# Redesigning a nanobody interface against a putative peroxiredoxin from *Sphingobium*

## The starting design

The target is a putative peroxiredoxin from *Sphingobium*; the chain used here may be one domain of it. The binder is a nanobody, a single antibody domain that makes most of its contacts through three loops, CDR1 to CDR3. All structures and binding outcomes below are computed from models of the complex, not measured, so whether any design really binds is unknown.

Target sequence: MRDLRIIVTTGDAERLRGALVLACAQAALGGQASIFLQLDAVGLLQPSTQAPRDDAHRAAGLPTLATLVEEAVALGVTLTACQSGLALYRLSVGELPDGVEVGGPVSFLQATHDQARLILA

Starting binder sequence: QVQLQESGGGLVQAGGSLRLSCKASGIILRNFLTTWYRQAPGKERELVALIILGDNTRTVDSVKGRFTISRDNVQNTVYLEMNNLKPEDTAVYYCNARDLDTMLDYWGQGTQVTVSS

The two are predicted to dock like this:
Amino acid sequence: MRDLRIIVTTGDAERLRGALVLACAQAALGGQASIFLQLDAVGLLQPSTQAPRDDAHRAAGLPTLATLVEEAVALGVTLTACQSGLALYRLSVGELPDGVEVGGPVSFLQATHDQARLILA
Amino acid sequence: QVQLQESGGGLVQAGGSLRLSCKASGIILRNFLTTWYRQAPGKERELVALIILGDNTRTVDSVKGRFTISRDNVQNTVYLEMNNLKPEDTAVYYCNARDLDTMLDYWGQGTQVTVSS
């Protein structure tokens, strides 16, 4: 199964939800999945009580953004926050959800094999 | 109608063992992501272990080596084997089954685990 590598760059929580759903599905099928959060996407990892539309997802019987992050990490999805995004939001590593790694575009591309599926969400 | 029924909770001394069961009707657990969560009084619910399609399992670091999740496809039941229990493991344990095609899920009512010091 080819590696699934997803880049999320916007602060739109719905794009990160979509990326997480696909990454969780890939991991559940026994594949490797990675999400690289850049720019405003790193802001979605801030400690907060809710993401936009969490109430709508919950009312429909669907997971919240925080639940998706927790499940993705537990499933072995690699979540990496870009250091420039941490600087942009003045976030420390300790403020990130458990299991989220810190990295940059060079290390992300070095880990991206020619056979990998690379998706910009 | 889908039902998840947890059982096997109870009172146990520290260092003891319990096996929790989550029996399903109305769905086939092999086709679902099945997760055990726990919630201690005054704390947030937390993920403990999960079993995915194809029998791969994951456990969180705090219970790694002590808890094992498994599935019996004939009985349509997911188990949580809990060994070397600690007072910190005291919580209500919930079974969740999530359909990864729809992301919809089902919850059991929970079973209490109490570990005395």
């Amino acid at each position: 199964m080819r590696d699934l590598r997803i880049i999320v760059t916007t602060g739109d929580a719905e794009r990160l939800r979509g990326a997480l759903v696909l990454a969780c599905a890939q991991a559940a099928l026994g594949g490797q999945a990675s999400i690289f959060l850049q720019l405003d996407a790193v802001g979605l990892l801030q400690p907060s009580t809710q993401a936009p539309r969490d109430d709508a997802h919950r009312a429909a019987g669907l997971p919240t953004l925080a639940t998706l992050v927790e499940e993705a990490v537990a499933l072995g999805v690699t979540l990496t926050a870009c250091q420039s995004g941490l600087a942009l939001y003045r976030l420390s590593v300790g403020e990130l959800p458990d299991g989220v790694e810190v990295g940059g575009p060079v290390s992300f591309l070095q880990a991206t094999h020619d056979q990998a599926r690379l998706i910009l969400a | 109608q889908v039902q998840l029924q947890e059982s096997g909770g109870g009172l146990v001394q520290a260092g003891g063992s319990l096996r929790l069961s989550c029996k399903a009707s109305g769905i086939i657990l092999r086709n679902f992501l099945t997760t055990w969560y726990r919630q201690a009084p005054g704390k947030e619910r937390e993920l403990v272990a999960l079993i995915i399609l194809g029998d791969n399992t994951r456990t969180v670091d705090s219970v790694k080596g002590r808890f094992t999740i498994s599935r019996d496809n004939v009985q349509n039941t997911v188990y949580l084997e809990m060994n070397n229990l600690k007072p910190e493991d005291t919580a209500v344990y919930y079974c969740n089954a999530r359909d990864l095609d729809t992301m919809l899920d089902y919850w059991g009512q929970g079973t209490q685990v109490t570990v005395s010091s």

The modelled nanobody sits on a largely nonpolar patch of target helices (V21, C24, A25, A28, A74, L75) beside a short loop, G61 to P63. Polar anchors lie at its edge. Binder R98, in CDR3, forms a salt bridge with target E71 and packs on P63. Framework residues Y37 and R45 hydrogen-bond to target E71 and T67, and L47 packs on E70, E71 and A74. Around them, binder L33 and L50 cover L75, M103 rests on V21 and P63, and L104 covers G61 and L62.

Each design below changes the running best, which at first is this starting design.

## L53→A + D105→G

This design is predicted to bind far better, and both changes are carried forward. In CDR2, L53 only grazes target A28, and A53 makes no steady contact. In CDR3, D105 sits near target G61 without a firm contact, whereas G105 forms a backbone-to-backbone hydrogen bond with it. Glycine's lack of a side chain may allow this closer approach, though the two changes are not separated.

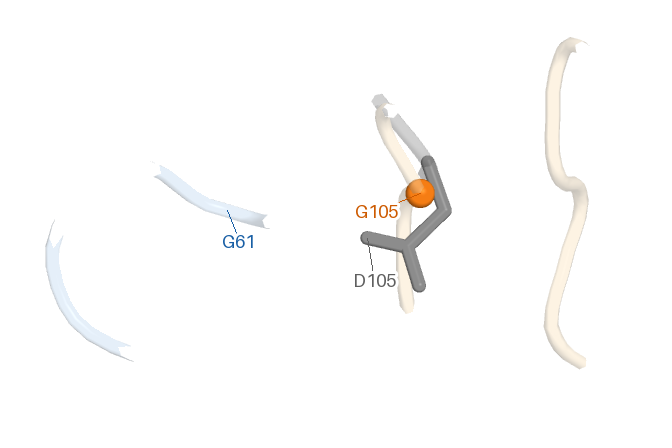
Close-up of D105→G, with the old side chain in gray, the new residue in orange and target G61 in blue. Only one of the repeated predictions is pictured each time, with dashes for its possible hydrogen bonds; the text counts only contacts that most of the models share.

## R98→F + L104→V

Predicted affinity falls sharply, and the running best stands. R98 holds the salt bridge to target E71 and packs on P63; L104 covers G61 and L62. The new complex has no reliable modelled placement, so its contacts cannot be compared. Phenylalanine has no charge to pair with E71, a likely contributor to the loss.

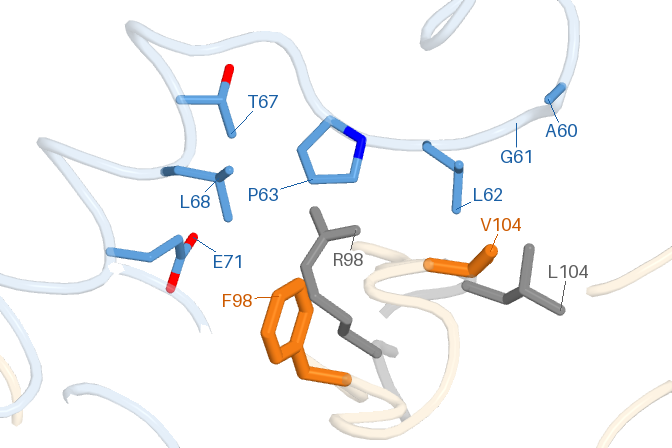
Close-up of R98→F and L104→V near target residues including G61, L62, P63 and E71.

## R98→Y + L100→Y

This design is predicted to bind much worse and is set aside. Tyrosine at 98 can form hydrogen bonds but cannot replace arginine's positive charge opposite target E71, which may weaken the anchor. L100, also in CDR3, has only light contact with C24 and A28, and Y100 is a bulkier, more polar residue there. The model gives no dependable position for either tyrosine.

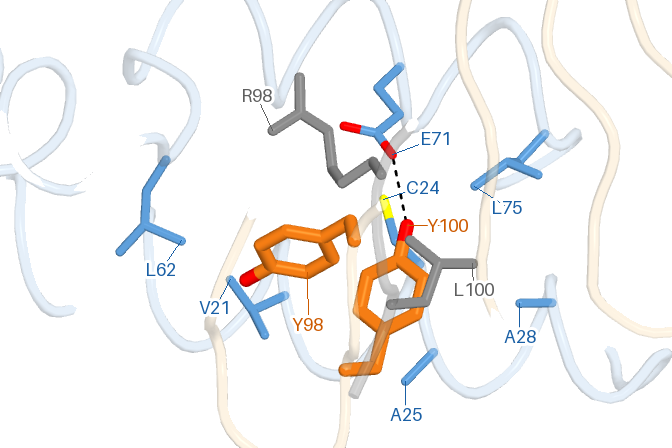
Close-up of R98→Y and L100→Y near target residues including C24, A28, P63's neighbor L62, and E71.

## L33→Q + N96→R

A large drop in predicted affinity follows, and neither change is kept. L33, in CDR1, packs on target L75; glutamine would put a polar group against that nonpolar side chain, a plausible cost. N96, in CDR3, lies at the margin of E71's reach. Arginine there could in principle attract E71, yet the pair still fares badly, and the uncertain pose leaves the individual effects unresolved.

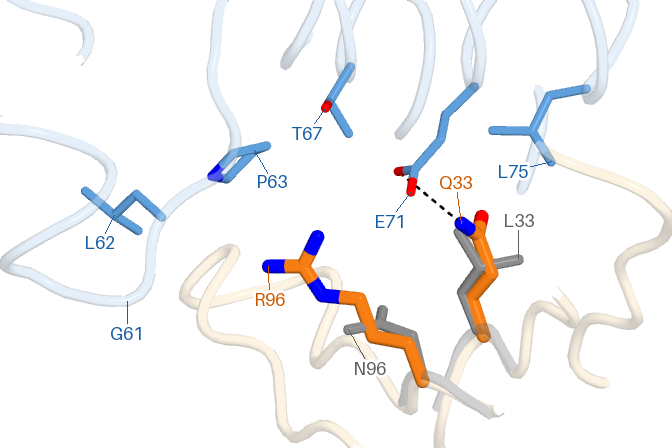
Close-up of L33→Q and N96→R near target residues including E71 and L75.

## R98→W + L100→I

Predicted affinity again decreases by a wide margin, leaving the running best unchanged. Tryptophan offers a large aromatic surface but no positive charge for target E71, which may explain part of the loss. Isoleucine at 100 stays nonpolar, like the leucine it replaces near C24 and A28. With no trustworthy pose, the model cannot show how either residue settles.

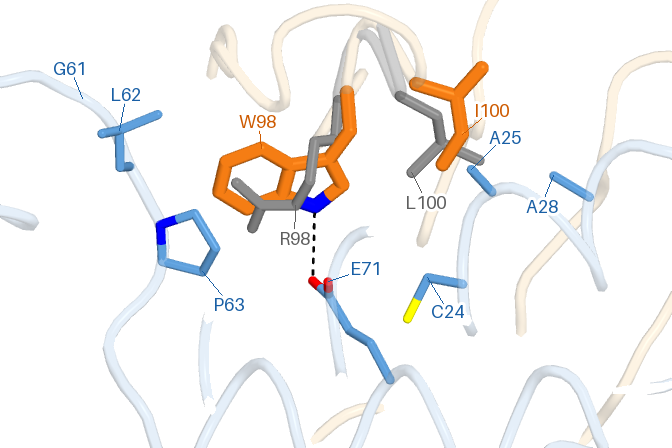
Close-up of R98→W and L100→I near target residues including C24, A28, P63 and E71.

## L33→A + L50→M + A53→L + L104→I

This design is predicted to bind better, and all four changes are carried forward. A33 gives up the packing on target L75, while M50, in CDR2, keeps A74 and L75 and adds E71. L53 returns to its light touch on A28, and I104 still covers L62 but no longer G61. Elsewhere, I52 now packs on L75, and L100 on A28 and L75. This redistributed nonpolar packing may account for the gain, but no single change can be credited.

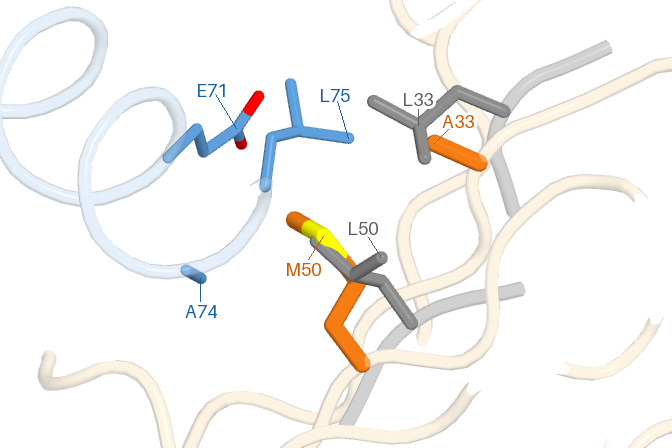
Close-up of L50→M and L33→A near target E71, A74 and L75.

## L100→V + I104→F

The design is predicted to bind worse, so L100 and I104 remain. V100 still packs on target A28 but loses L75, consistent with its shorter side chain. F104 shifts its packing from L62 to G61. The lost nonpolar contact with L75 may contribute, although the two changes cannot be told apart.

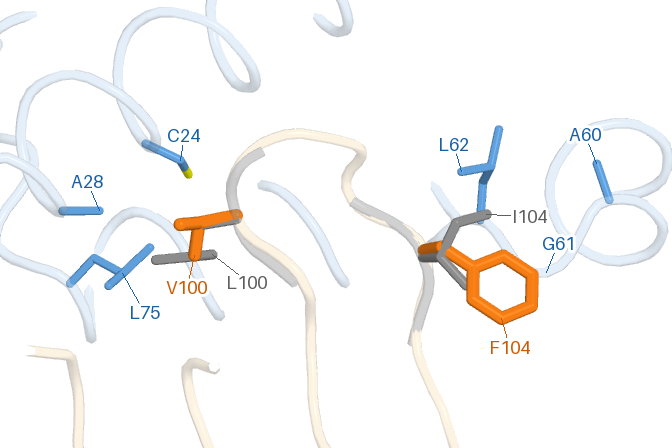
Close-up of L100→V and I104→F near target residues including A28, G61, L62 and L75.

## I52→N + R98→Q

Predicted affinity drops steeply, and both changes are dropped. I52, in CDR2, packs on target L75, where asparagine is a polar substitute. Glutamine at 98 is polar but neutral, so it cannot keep the salt bridge with E71; that is one likely reason for the loss. The new interface is not confidently modelled.

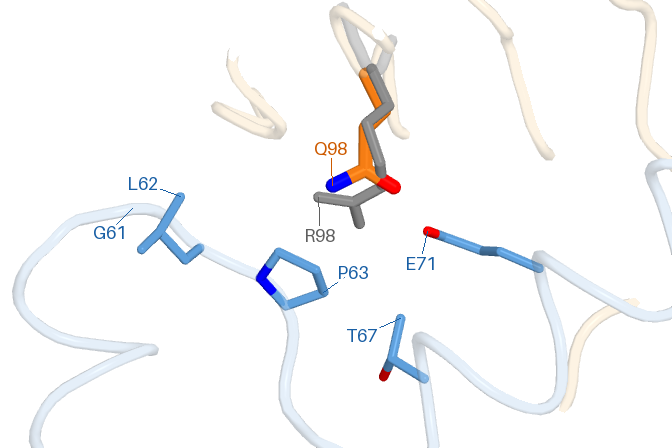
Close-up of R98→Q near target residues including P63, T67 and E71.

## L53→G + R98→K + L100→P + I104→V

The outcome is a large predicted loss, and the running best holds. K98 retains a positive charge, so loss of charge cannot explain this result. Proline at 100 restricts the backbone and may disturb CDR3, but three other changes accompany it. L53 contributes little to begin with, and V104 is a smaller nonpolar residue near target L62. No dependable pose separates these possibilities.

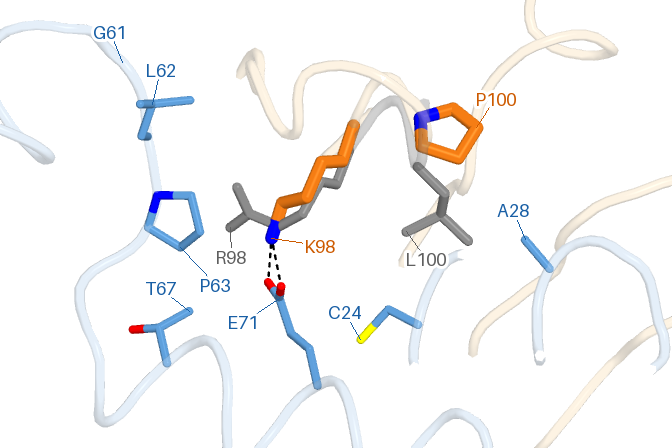
Close-up of R98→K and L100→P near target residues including A28, P63 and E71.

## M50→L + N56→K + M103→W + G105→S

This design is predicted to bind much worse; none of its changes is kept. L50 loses contact with target E71 but keeps A74 and L75. K56, in CDR2, comes only lightly near G30. W103 keeps V21 and P63 and adds C24 and A25, and S105 preserves the backbone hydrogen bond with G61. I52 gains A28 while L100 loses L75. The contacts, largely retained or even extended, do not explain so large a drop.

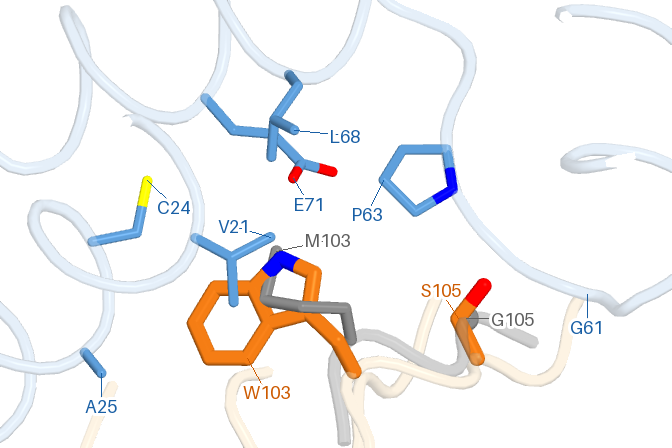
Close-up of M103→W and G105→S near target residues including V21, C24, A25, G61 and P63.

## L53→Y + L100→I + I104→Q + G105→A

Predicted affinity falls heavily, and the running best is retained. Y53 gains packing on target A28, and I100 trades L75 for C24. Q104 hydrogen-bonds to the backbone of A60 and packs on G61, but gives up L62. A105 loses the backbone hydrogen bond with G61, leaving only slight contact. That lost bond may matter, though the combination does not isolate it.

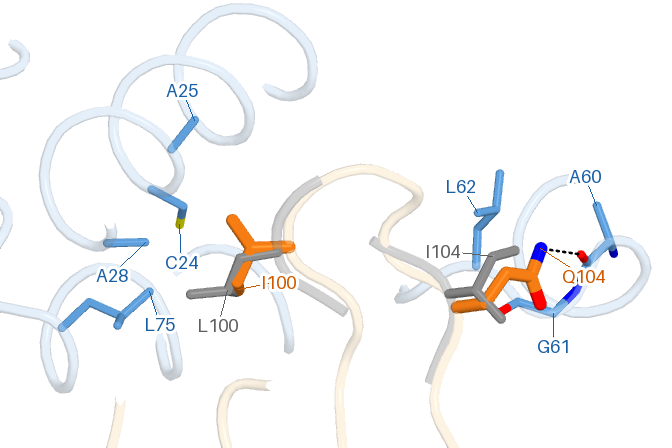
Close-up of L100→I and I104→Q near target residues including C24, A28, A60, G61 and L62.

## I52→M + N96→D

The design is predicted to bind worse, and neither change is adopted. M52 maintains the packing on target L75, so that contact offers no explanation. D96 places a negative charge close to negatively charged E71; repulsion between them is a plausible cause.

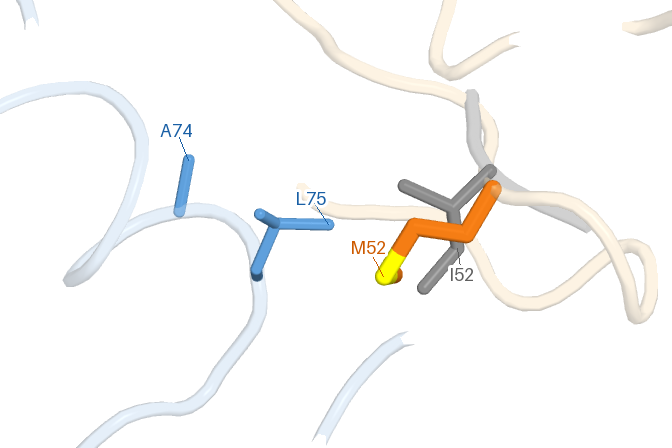
Close-up of I52→M near target A74 and L75.

## R58→I + L100→I + M103→L + I104→L

A large predicted decrease rules this design out. R58, in CDR2, packs on target A74 and hydrogen-bonds to its backbone through its side chain; I58 keeps only the packing. I100 loses L75, L103 loses P63, and L104 still covers L62. M50 also loses A74. The combined erosion of contacts may underlie the result, without identifying a main culprit.

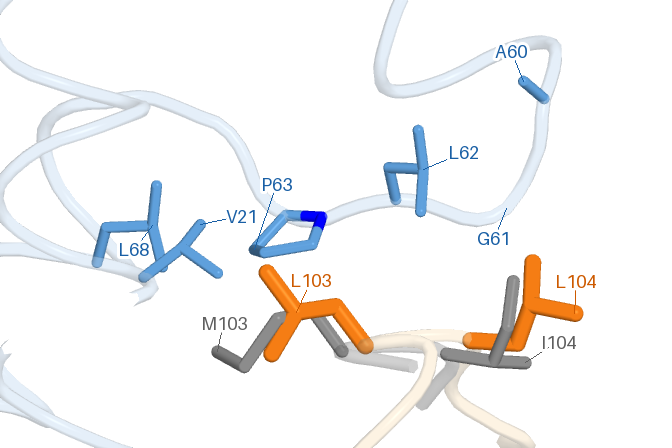
Close-up of M103→L and I104→L near target residues including V21, L62 and P63.

## R98→W + I104→L

Predicted affinity is far lower, so R98 and I104 stay. As before, W98 cannot supply the positive charge that pairs with target E71, a probable weakness. L104 is still nonpolar and suited in character to L62, but the complex lacks a reliable placement, so its actual contacts remain unknown.

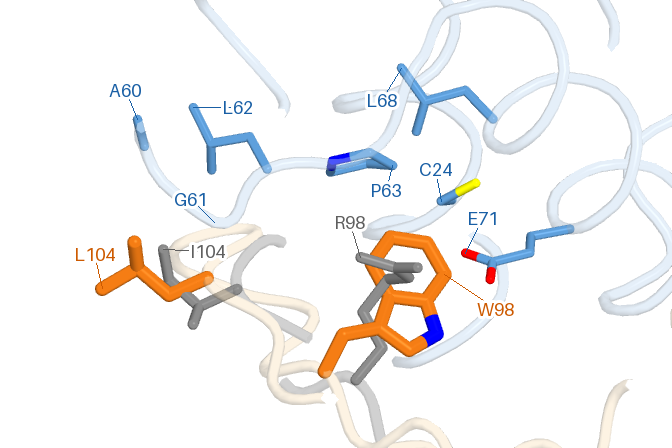
Close-up of R98→W and I104→L near target residues including L62, P63 and E71.

## R58→L + L100→D + I104→H + G105→E

This design is predicted to bind far worse, and the running best is unchanged. L58 cannot make R58's side-chain hydrogen bond to the backbone of target A74. D100 would bring a charge to the nonpolar surface of A28 and L75, a likely penalty. H104 replaces a nonpolar partner of L62, and E105 adds a charged side chain beside G61. The pose is too uncertain to apportion the loss.

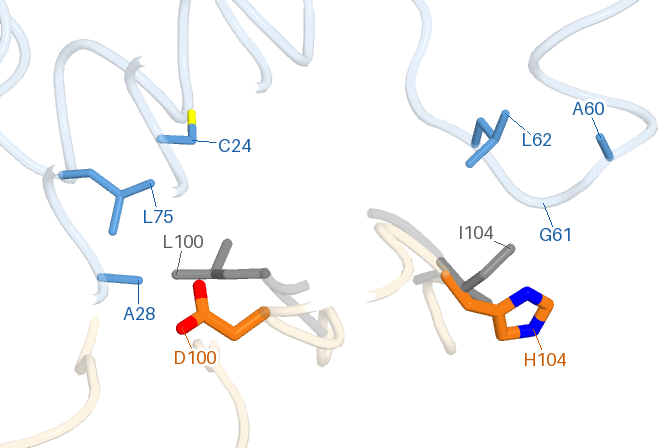
Close-up of L100→D and I104→H, laid onto the earlier design's pose, near target residues including A28, L62 and L75.

## I52→A + R58→K

Predicted affinity rises, and both changes join the running best. A52 retains only a faint contact with target L75. K58 still packs on A74 but loses the hydrogen bond to its backbone. Fewer contacts accompany a better prediction, so the contacts do not explain the gain, and the two changes are not separated.

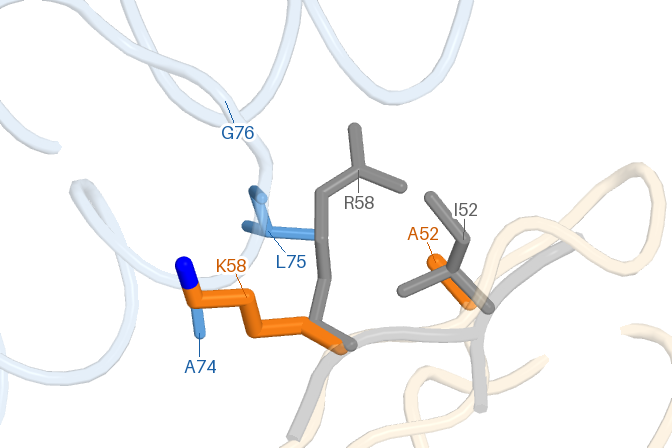
Close-up of R58→K and I52→A near target A74, L75 and G76.

## The final design

The last running best is the overall best, predicted to bind far better than the starting design. It differs from the start by L33→A, L50→M, I52→A, R58→K, L104→I and D105→G; position 53 is leucine again.

Final binder sequence: QVQLQESGGGLVQAGGSLRLSCKASGIILRNFATTWYRQAPGKERELVAMIALGDNTKTVDSVKGRFTISRDNVQNTVYLEMNNLKPEDTAVYYCNARDLDTMIGYWGQGTQVTVSS

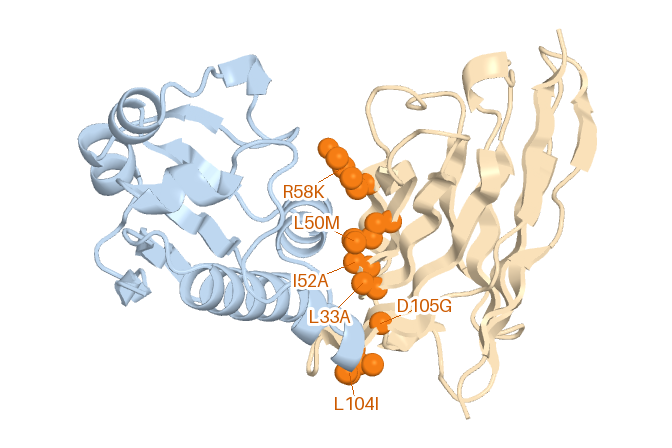
The whole final complex, with the target in pale blue, the binder in pale orange and the side chains that differ from the start as orange spheres.

## What this target wants from a binder

The predictions favor a nonpolar CDR3 surface with a charged anchor beside it. Position 98 favors arginine, which pairs with target E71 and packs on P63. Every design replacing it scores far worse in prediction, including one with lysine, so positive charge alone may not suffice; each replacement, however, comes with another change.

Positions 100, 103 and 104 carry the nonpolar packing. Leucine at 100 covers A28 and L75, methionine at 103 covers V21 and P63, and isoleucine at 104 covers L62. Polar or charged residues at 100 and 104 are best avoided, but nonpolar character is no guarantee, since several nonpolar swaps also lose in combination. Glycine at 105 suits the close backbone contact with G61; serine, alanine and glutamate all appear in losing designs.

In CDR2, methionine at 50 suits E71, A74 and L75. Alanine at 52 and lysine at 58 are favored as a pair, while the tested nonpolar replacements at 58 occur in losing designs. Alanine is tolerated at 33, and position 53 has no clear preference. At 96, a negative charge near E71 looks unwise, though arginine fares no better in its combination. Framework Y37, R45 and L47 also support the modelled interface, but their alternatives are untested.